The target, an RNP-1 like RNA-binding protein from Pedobacter (possibly one domain of it): MSIKLFVAGLPHNMTEIELLELFSNHVLVHELNIVKEGTRSLCYGFVQVQNQAFAQRAIDALNGKLIDNRKLVVRLANEKNPARTY

The starting binder, a nanobody: QVQLVESGGGLVQAGGSLRLSCAASGYTSSIFAEGWYRQAPGKERELVAGIDLRTGNTYYADSVKGRFTISRDNAKNTVYLQMNSLKPEDTAVYYCAATIRTDRIKLYWGQGTQVTVSS

Predicted starting complex, target first:
Amino acid sequence: MSIKLFVAGLPHNMTEIELLELFSNHVLVHELNIVKEGTRSLCYGFVQVQNQAFAQRAIDALNGKLIDNRKLVVRLANEKNPARTY
Amino acid sequence: QVQLVESGGGLVQAGGSLRLSCAASGYTSSIFAEGWYRQAPGKERELVAGIDLRTGNTYYADSVKGRFTISRDNAKNTVYLQMNSLKPEDTAVYYCAATIRTDRIKLYWGQGTQVTVSS
Repeated sequence: MSIKLFVAGLPHNMTEIELLELFSNHVLVHELNIVKEGTRSLCYGFVQVQNQAFAQRAIDALNGKLIDNRKLVVRLANEKNPARTY
Repeated sequence: QVQLVESGGGLVQAGGSLRLSCAASGYTSSIFAEGWYRQAPGKERELVAGIDLRTGNTYYADSVKGRFTISRDNAKNTVYLQMNSLKPEDTAVYYCAATIRTDRIKLYWGQGTQVTVSS
């Protein structure tokens, strides 16, 4: 029923609520979390949306957006990144 | 705990109109977004319309654009779906859904209300 997006390039101090506000402007969010180690953000997370079409809307709107001088990464979970160094 | 209760479903002739309502209760934080989904017999549940409560931005499935309007009354904590120019193909169970933070951020569902459009 839902499609999972990988989201990275988050500011260290971005909260789950702030991330939710970014996505909710474009798509209805089914689930969202930021991965943490204790209280420290690992600066990536996951967002679930209804289907591929809404996943693509979120990617089109948000991938590459500059937030605090870092580019936001938004892509399908499990998608290979051919340009990655990591 | 979190409850979403739909109302306003029923039987209507093609070309007619209905307004669905969804009242939300039992949550301790803000609702961030609301939407209406529908499920016709033998089909998957699909998003029909959504609204971002912070900005008021709305989004619609292509099949309902120009015919359906989502809106919200913040004072009543109620979201509406105005359905105009109804077609038999709009026959489905309509579900309200809301993105709410509880112990985590997730989508909560209503129990659904039947809409039947006769020709």

The site spans the target's helical residues E16, I17, L20, E21 and S24 to H26, the loop from V27 to V29, and the strand from H30 to L32, with Q50, F54 and R57 nearby. All three of the binder's CDR loops meet it, as does part of the framework. Numbering runs sequentially along each chain, not by an antibody scheme.

All structures and outcomes here are computed, not measured, and may be mistaken. Each trial makes one or more swaps in the parent, the best binder so far, and is compared with it.

What do D52L and I105L do together? In CDR2, D52 rests against the target's S24 and N25 and hydrogen-bonds to the N25 backbone. In CDR3, I105 packs against the target's E16, L20 and L32 and pairs its backbone with L32.

Predicted affinity falls. L52 touches the target's E21 instead, and neighboring R54 and T55 lose their hydrogen bonds. L105 adds the target's I17 but loses the backbone pairing. The missing bonds probably outweigh a new salt bridge from R101 to the target's E16.

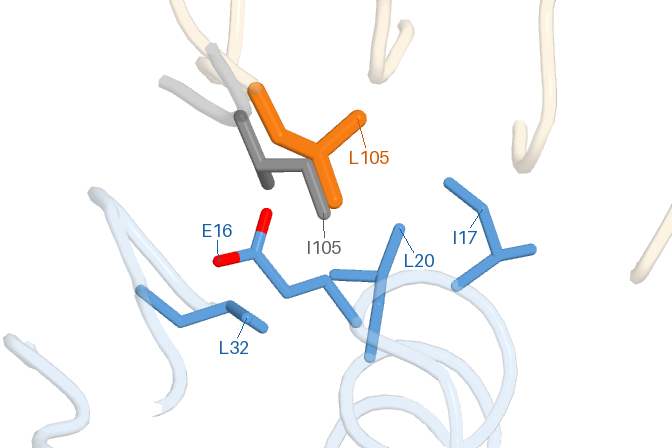
I105L beside target E16, I17, L20 and L32, with the old side chain gray, the new one orange and the target's residues blue. Each close-up shows one of several predicted models, with close polar atoms joined by dashes; the description keeps to bonds found in a majority of the models.

How does CDR2 take R54H with Y59A? R54 touches the target's E21 and bonds to its backbone, while Y59 lies along the target's H26, V27 and L28, bonding to the backbone of V27 and L28.

The modelled interface deteriorates sharply, and no reliable pose emerges. Stripping away the broad tyrosine ring is a plausible cause, though the shorter histidine may share the blame.

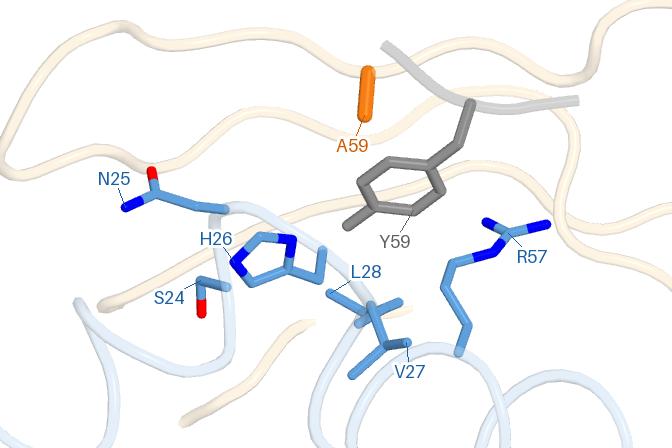
Y59A with target S24 to L28 and R57.

What happens with N57A alone, given that this CDR2 asparagine hydrogen-bonds to the target's N25?

The swap is expected to hurt. A57 makes no lasting contact, D52 stops packing against the target's S24 and N25, and framework Y37 leaves the target's L28. K106 gains a contact with the target's E31, but in this parent the asparagine seems to help seat the loop.

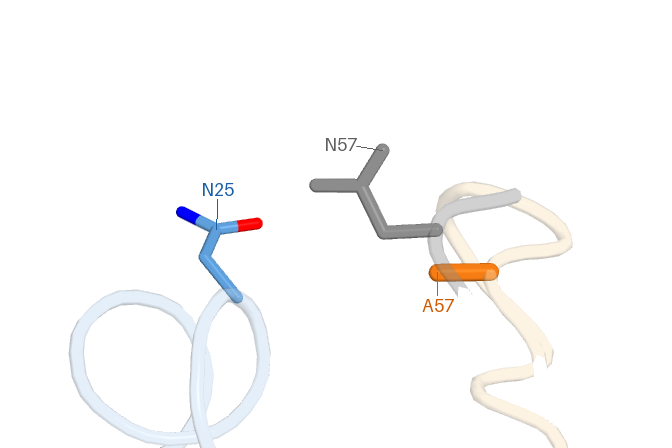
N57A with target N25.

Suppose D52H is paired with R104A. D52 sits at the target's S24 and N25, and R104 in CDR3 forms a salt bridge with the target's E31. Which way does the prediction move?

The pair is disfavored by the calculation. H52 still touches S24 but bonds to the target's E21 instead of N25, and A104 has no steady partner. The binder also loses R54's bond to E21 and I105's backbone pairing with L32. Either the missing salt bridge or the rearranged CDR2 could be responsible.

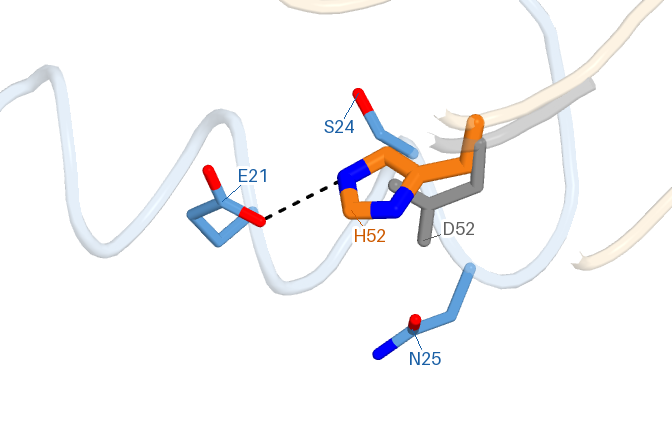
D52H with target E21, S24 and N25.

What comes of T55D with R101L? T55 in CDR2 hydrogen-bonds to the target's N25, and R101 in CDR3 leans on the target's I17.

The combination is computed to be strongly unfavorable, leaving no dependable pose. Both swaps make the binder more negative near a helix bearing the acidic E16 and E21, which may matter, but their effects cannot be separated.

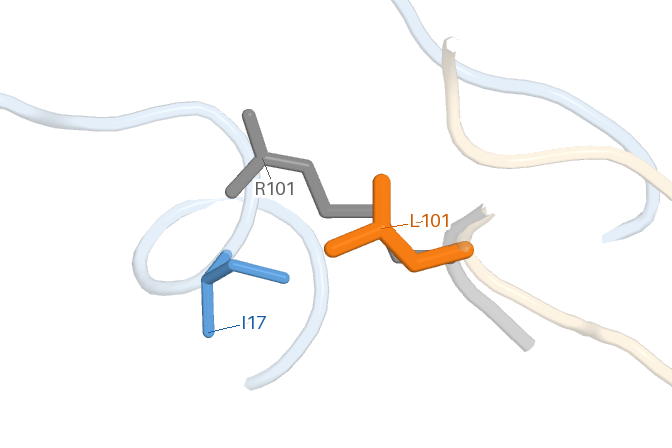
R101L with target I17.

How do E34M and I105R fare? E34 in CDR1 only grazes the target's L28, while I105 nestles among the target's E16, L20 and L32.

Predicted affinity falls steeply, and the binder cannot be placed with confidence. A long, charged arginine probably suits the pair of target leucines poorly, although the methionine's part is unknown.

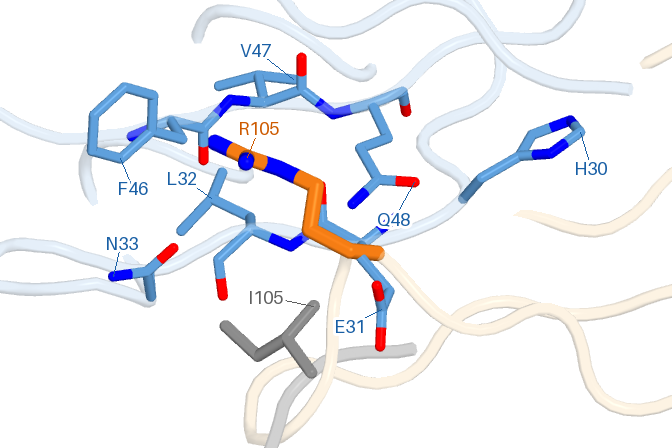
I105R laid onto the parent's pose, with target H30 to N33 and F46 to Q48.

Does A33G matter, when this CDR1 alanine merely brushes the target's S24 and L28?

The modelled interface improves, and A33G is carried forward. G33 only skims L28, so the contacts do not explain the gain. Losing the methyl group might give the loop room or flexibility to settle.

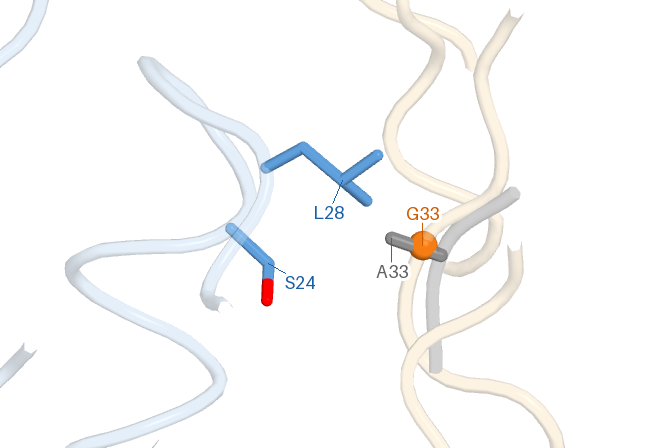
A33G with target S24 and L28.

What follows from T55Q and Y59S in CDR2? T55 bonds to the target's N25, and Y59 covers the target's H26 to L28.

These swaps are expected to hurt badly. Q55 hardly reaches N25, S59 holds no steady contact, and the binder's D52 and N57 also lose interactions with N25. Serine keeps a hydroxyl but lacks the ring's reach and surface. Both trials with a small residue at 59 point the same way, though each includes another swap.

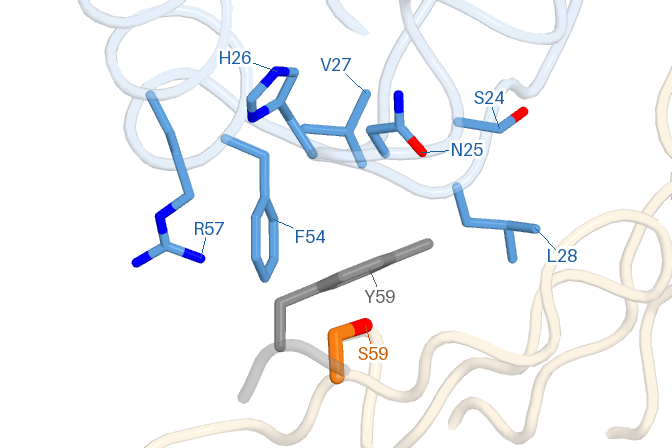
Y59S with target S24 to L28, F54 and R57.

What is the net effect of F32Y and I105V? F32 in CDR1 packs against the target's I17 and L20, and I105 against its E16, L20 and L32.

Predicted affinity is about unchanged, so the parent stays. Y32 keeps its partners and adds the target's E21. V105 trades the target's E16 for E31, and T99 in CDR3 loses touch with the target's L20. A gain and a loss may be cancelling.

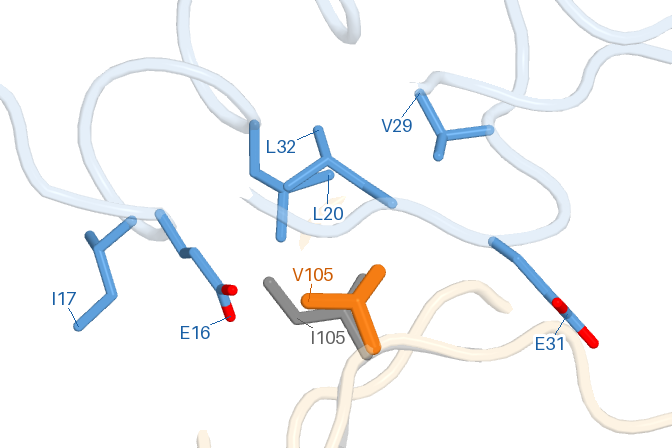
I105V with target E16, I17, L20, V29, E31 and L32.

How does L107Y play out? This CDR3 leucine packs against the target's L28 and H30 and pairs its backbone with H30.

The calculation strongly disfavors it and finds no trustworthy pose. As the only swap, the tyrosine is responsible. Its ring is probably too bulky for a spot where the two backbones must lie close.

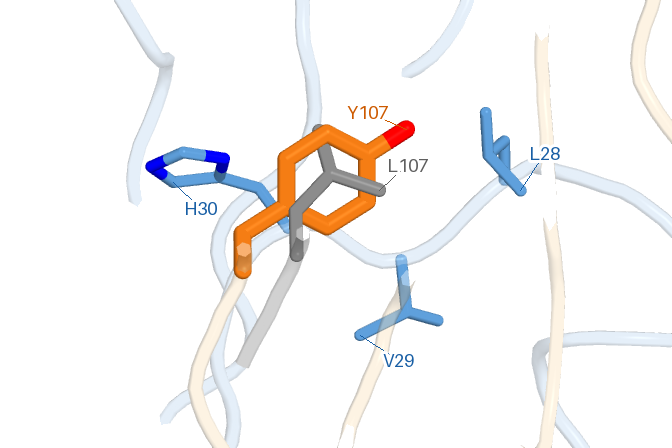
L107Y with target L28, V29 and H30.

What if N57A is combined with R101A? In the present parent, N57 touches the target's N25 and bonds to its backbone, and R101 rests on the target's I17.

Predicted affinity rises, and both swaps join the parent. A57 barely reaches N25, A101 lightly brushes the target's I17 and L20, and F32 gains contact with the target's E21. Removing the arginine may let nearby residues settle against the helix. Since N57A alone was disfavored earlier, either R101A or the G33 background could account for the difference.

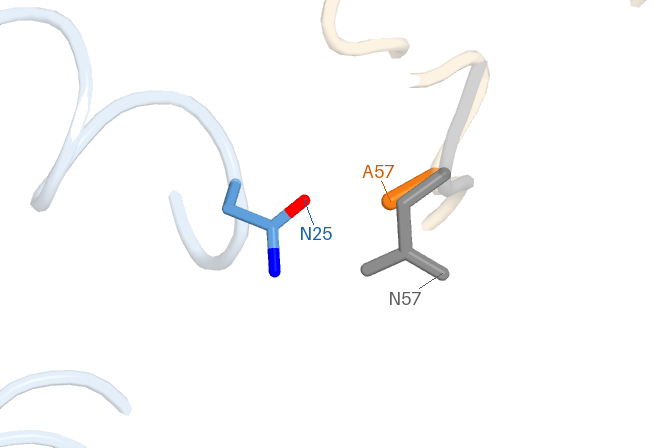
N57A with target N25.

What does I105V do by itself, with I105 still touching the target's E16, L20 and L32?

It is computed to be unfavorable. V105 keeps the two leucines but loses E16, and T99 again parts from the target's L20. One carbon shorter, valine seems to underfill this patch, which supports the idea that it offset a benefit from F32Y before.

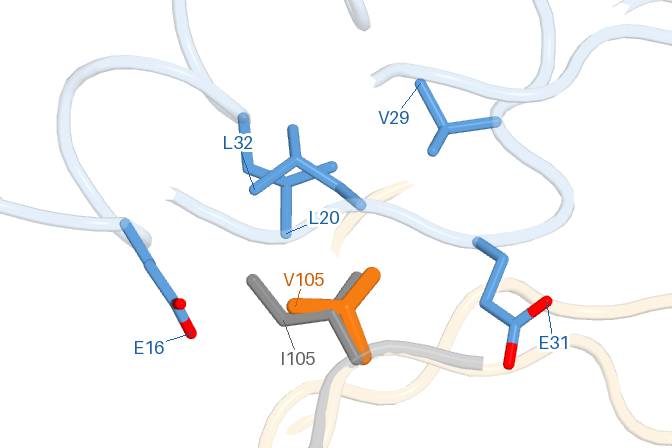
I105V with target E16, L20, V29, E31 and L32.

What about E34D, which shortens a CDR1 side chain that scarcely meets the target's L28?

The modelled interface deteriorates. D34 has the same charge and the same faint contact, so the contacts offer no explanation. Glutamate's length may matter within the binder itself.

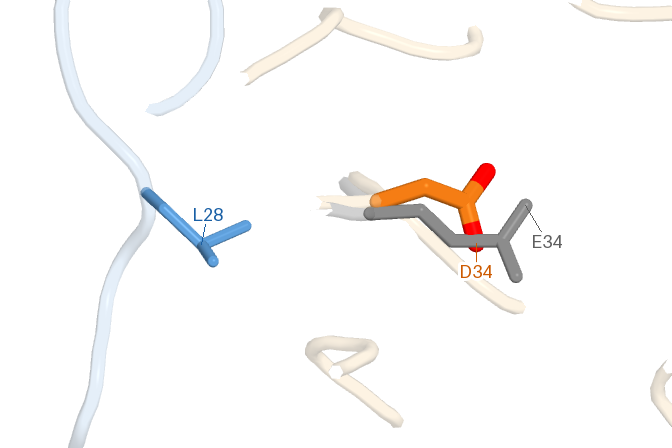
E34D with target L28.

Where do F32Y and L53V lead? F32 now packs against the target's I17, L20 and E21, while L53 in CDR2 has no steady contact with the target.

The pair is expected to help, and both swaps are kept. Y32 has the same partners and V53 still has none, so no new contact accounts for the gain. Tyrosine may suit a patch that is hydrophobic at I17 and L20 but polar at E21, though an indirect effect of the valine cannot be excluded.

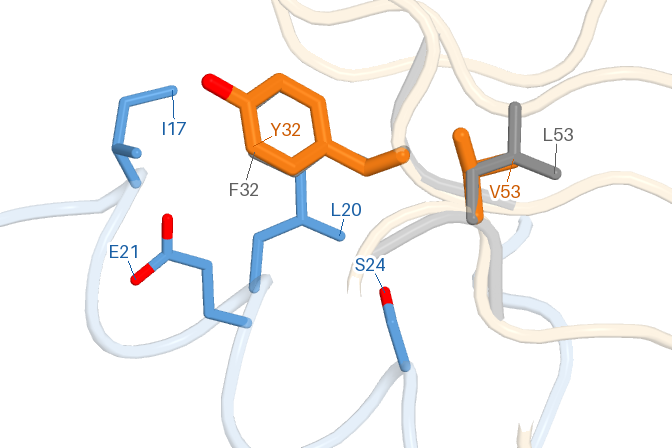
F32Y and L53V with target I17, L20, E21 and S24.

How do R54K and Y59R compare with the parent? The binder's R54 touches the target's E21. Y59 packs along the target's H26 to L28 and R57, bonding to the backbone of V27 and L28.

They are disfavored by the calculation. K54 forms a salt bridge with E21, and I105 regains its backbone pairing with the target's L32. But R59 abandons V27 and L28, bonds to the backbone of the target's N25 and H26, and brings positive charge near the target's R57. D52 also loses its bond to N25. Repulsion and lost packing probably outweigh the gains.

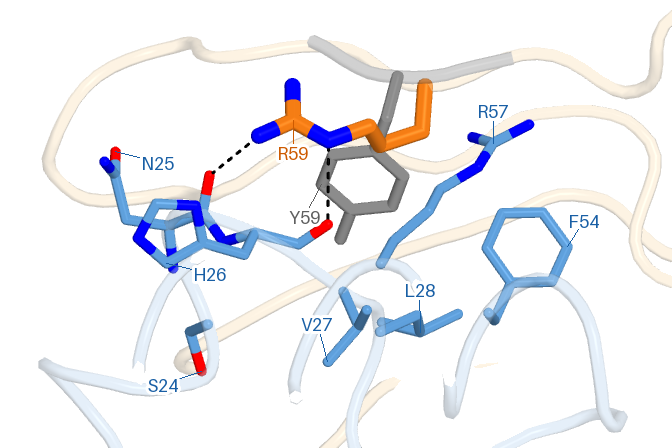
Y59R with target S24 to L28, F54 and R57.

What results from Y59F with L107V? Y59 both packs against and bonds to the target's V27 and L28, while L107 touches the target's L28 and H30 and pairs with the H30 backbone.

The modelled interface is neither better nor worse, and the parent is retained. F59 packs along the target's N25 to L28 without hydrogen bonds. V107 keeps its hold on H30 but loses L28, as does framework L47. The ring at 59 and the backbone pairing at 107 seem to be what matter most.

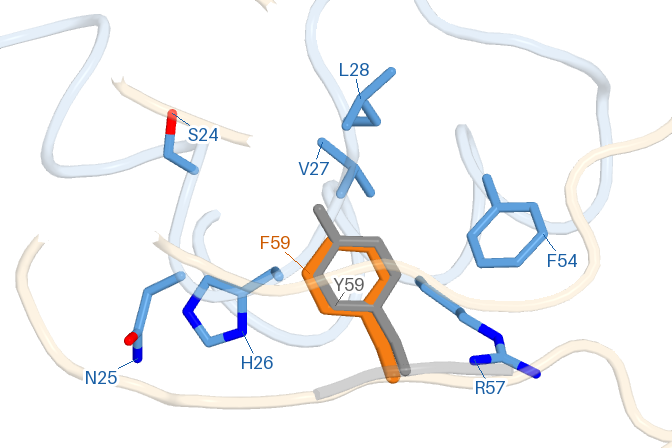
Y59F with target S24 to L28, F54 and R57.

The best design overall carries F32Y, A33G, L53V, N57A and R101A. It has a confidently modelled interface and is predicted to bind far better than the start.

Its sequence: QVQLVESGGGLVQAGGSLRLSCAASGYTSSIYGEGWYRQAPGKERELVAGIDVRTGATYYADSVKGRFTISRDNAKNTVYLQMNSLKPEDTAVYYCAATIATDRIKLYWGQGTQVTVSS

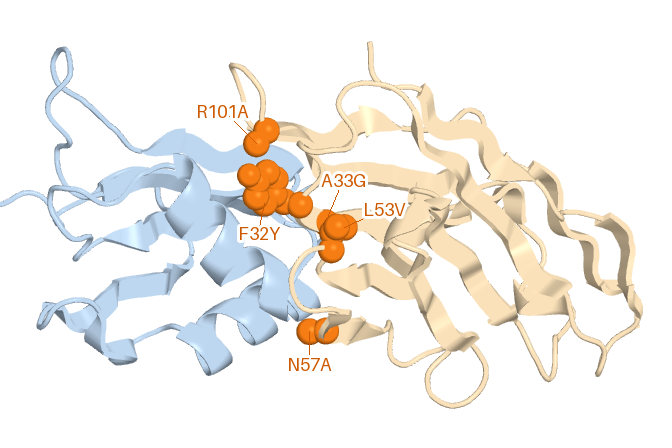
The whole final complex, with the target pale blue, the binder pale orange and the side chains that differ from the start as orange spheres.

For this target, the predictions favor an aromatic ring at binder position 59 along the target's H26 to L28, and another at 32, possibly best as tyrosine, over its I17, L20 and E21. They favor isoleucine at 105 against the target's L20 and L32, and a modest aliphatic residue at 107 whose backbone pairs with the target's H30. Small polar D52 and T55 supply hydrogen bonds to the target's N25. T99 bonds to the target's V29 backbone, and framework Y37, R45 and L47 together cover its L28, H30, Q50 and F54, though these binder positions are never varied. At the margins, the calculation prefers glycine at 33, glutamate over aspartate at 34, and alanines at 57 and 101 taken together.

The clearest things to avoid are tyrosine at 107 and valine at 105. On the weaker evidence of paired swaps, the predictions also argue against small or positive residues at 59, arginine at 105, and replacing D52 or T55.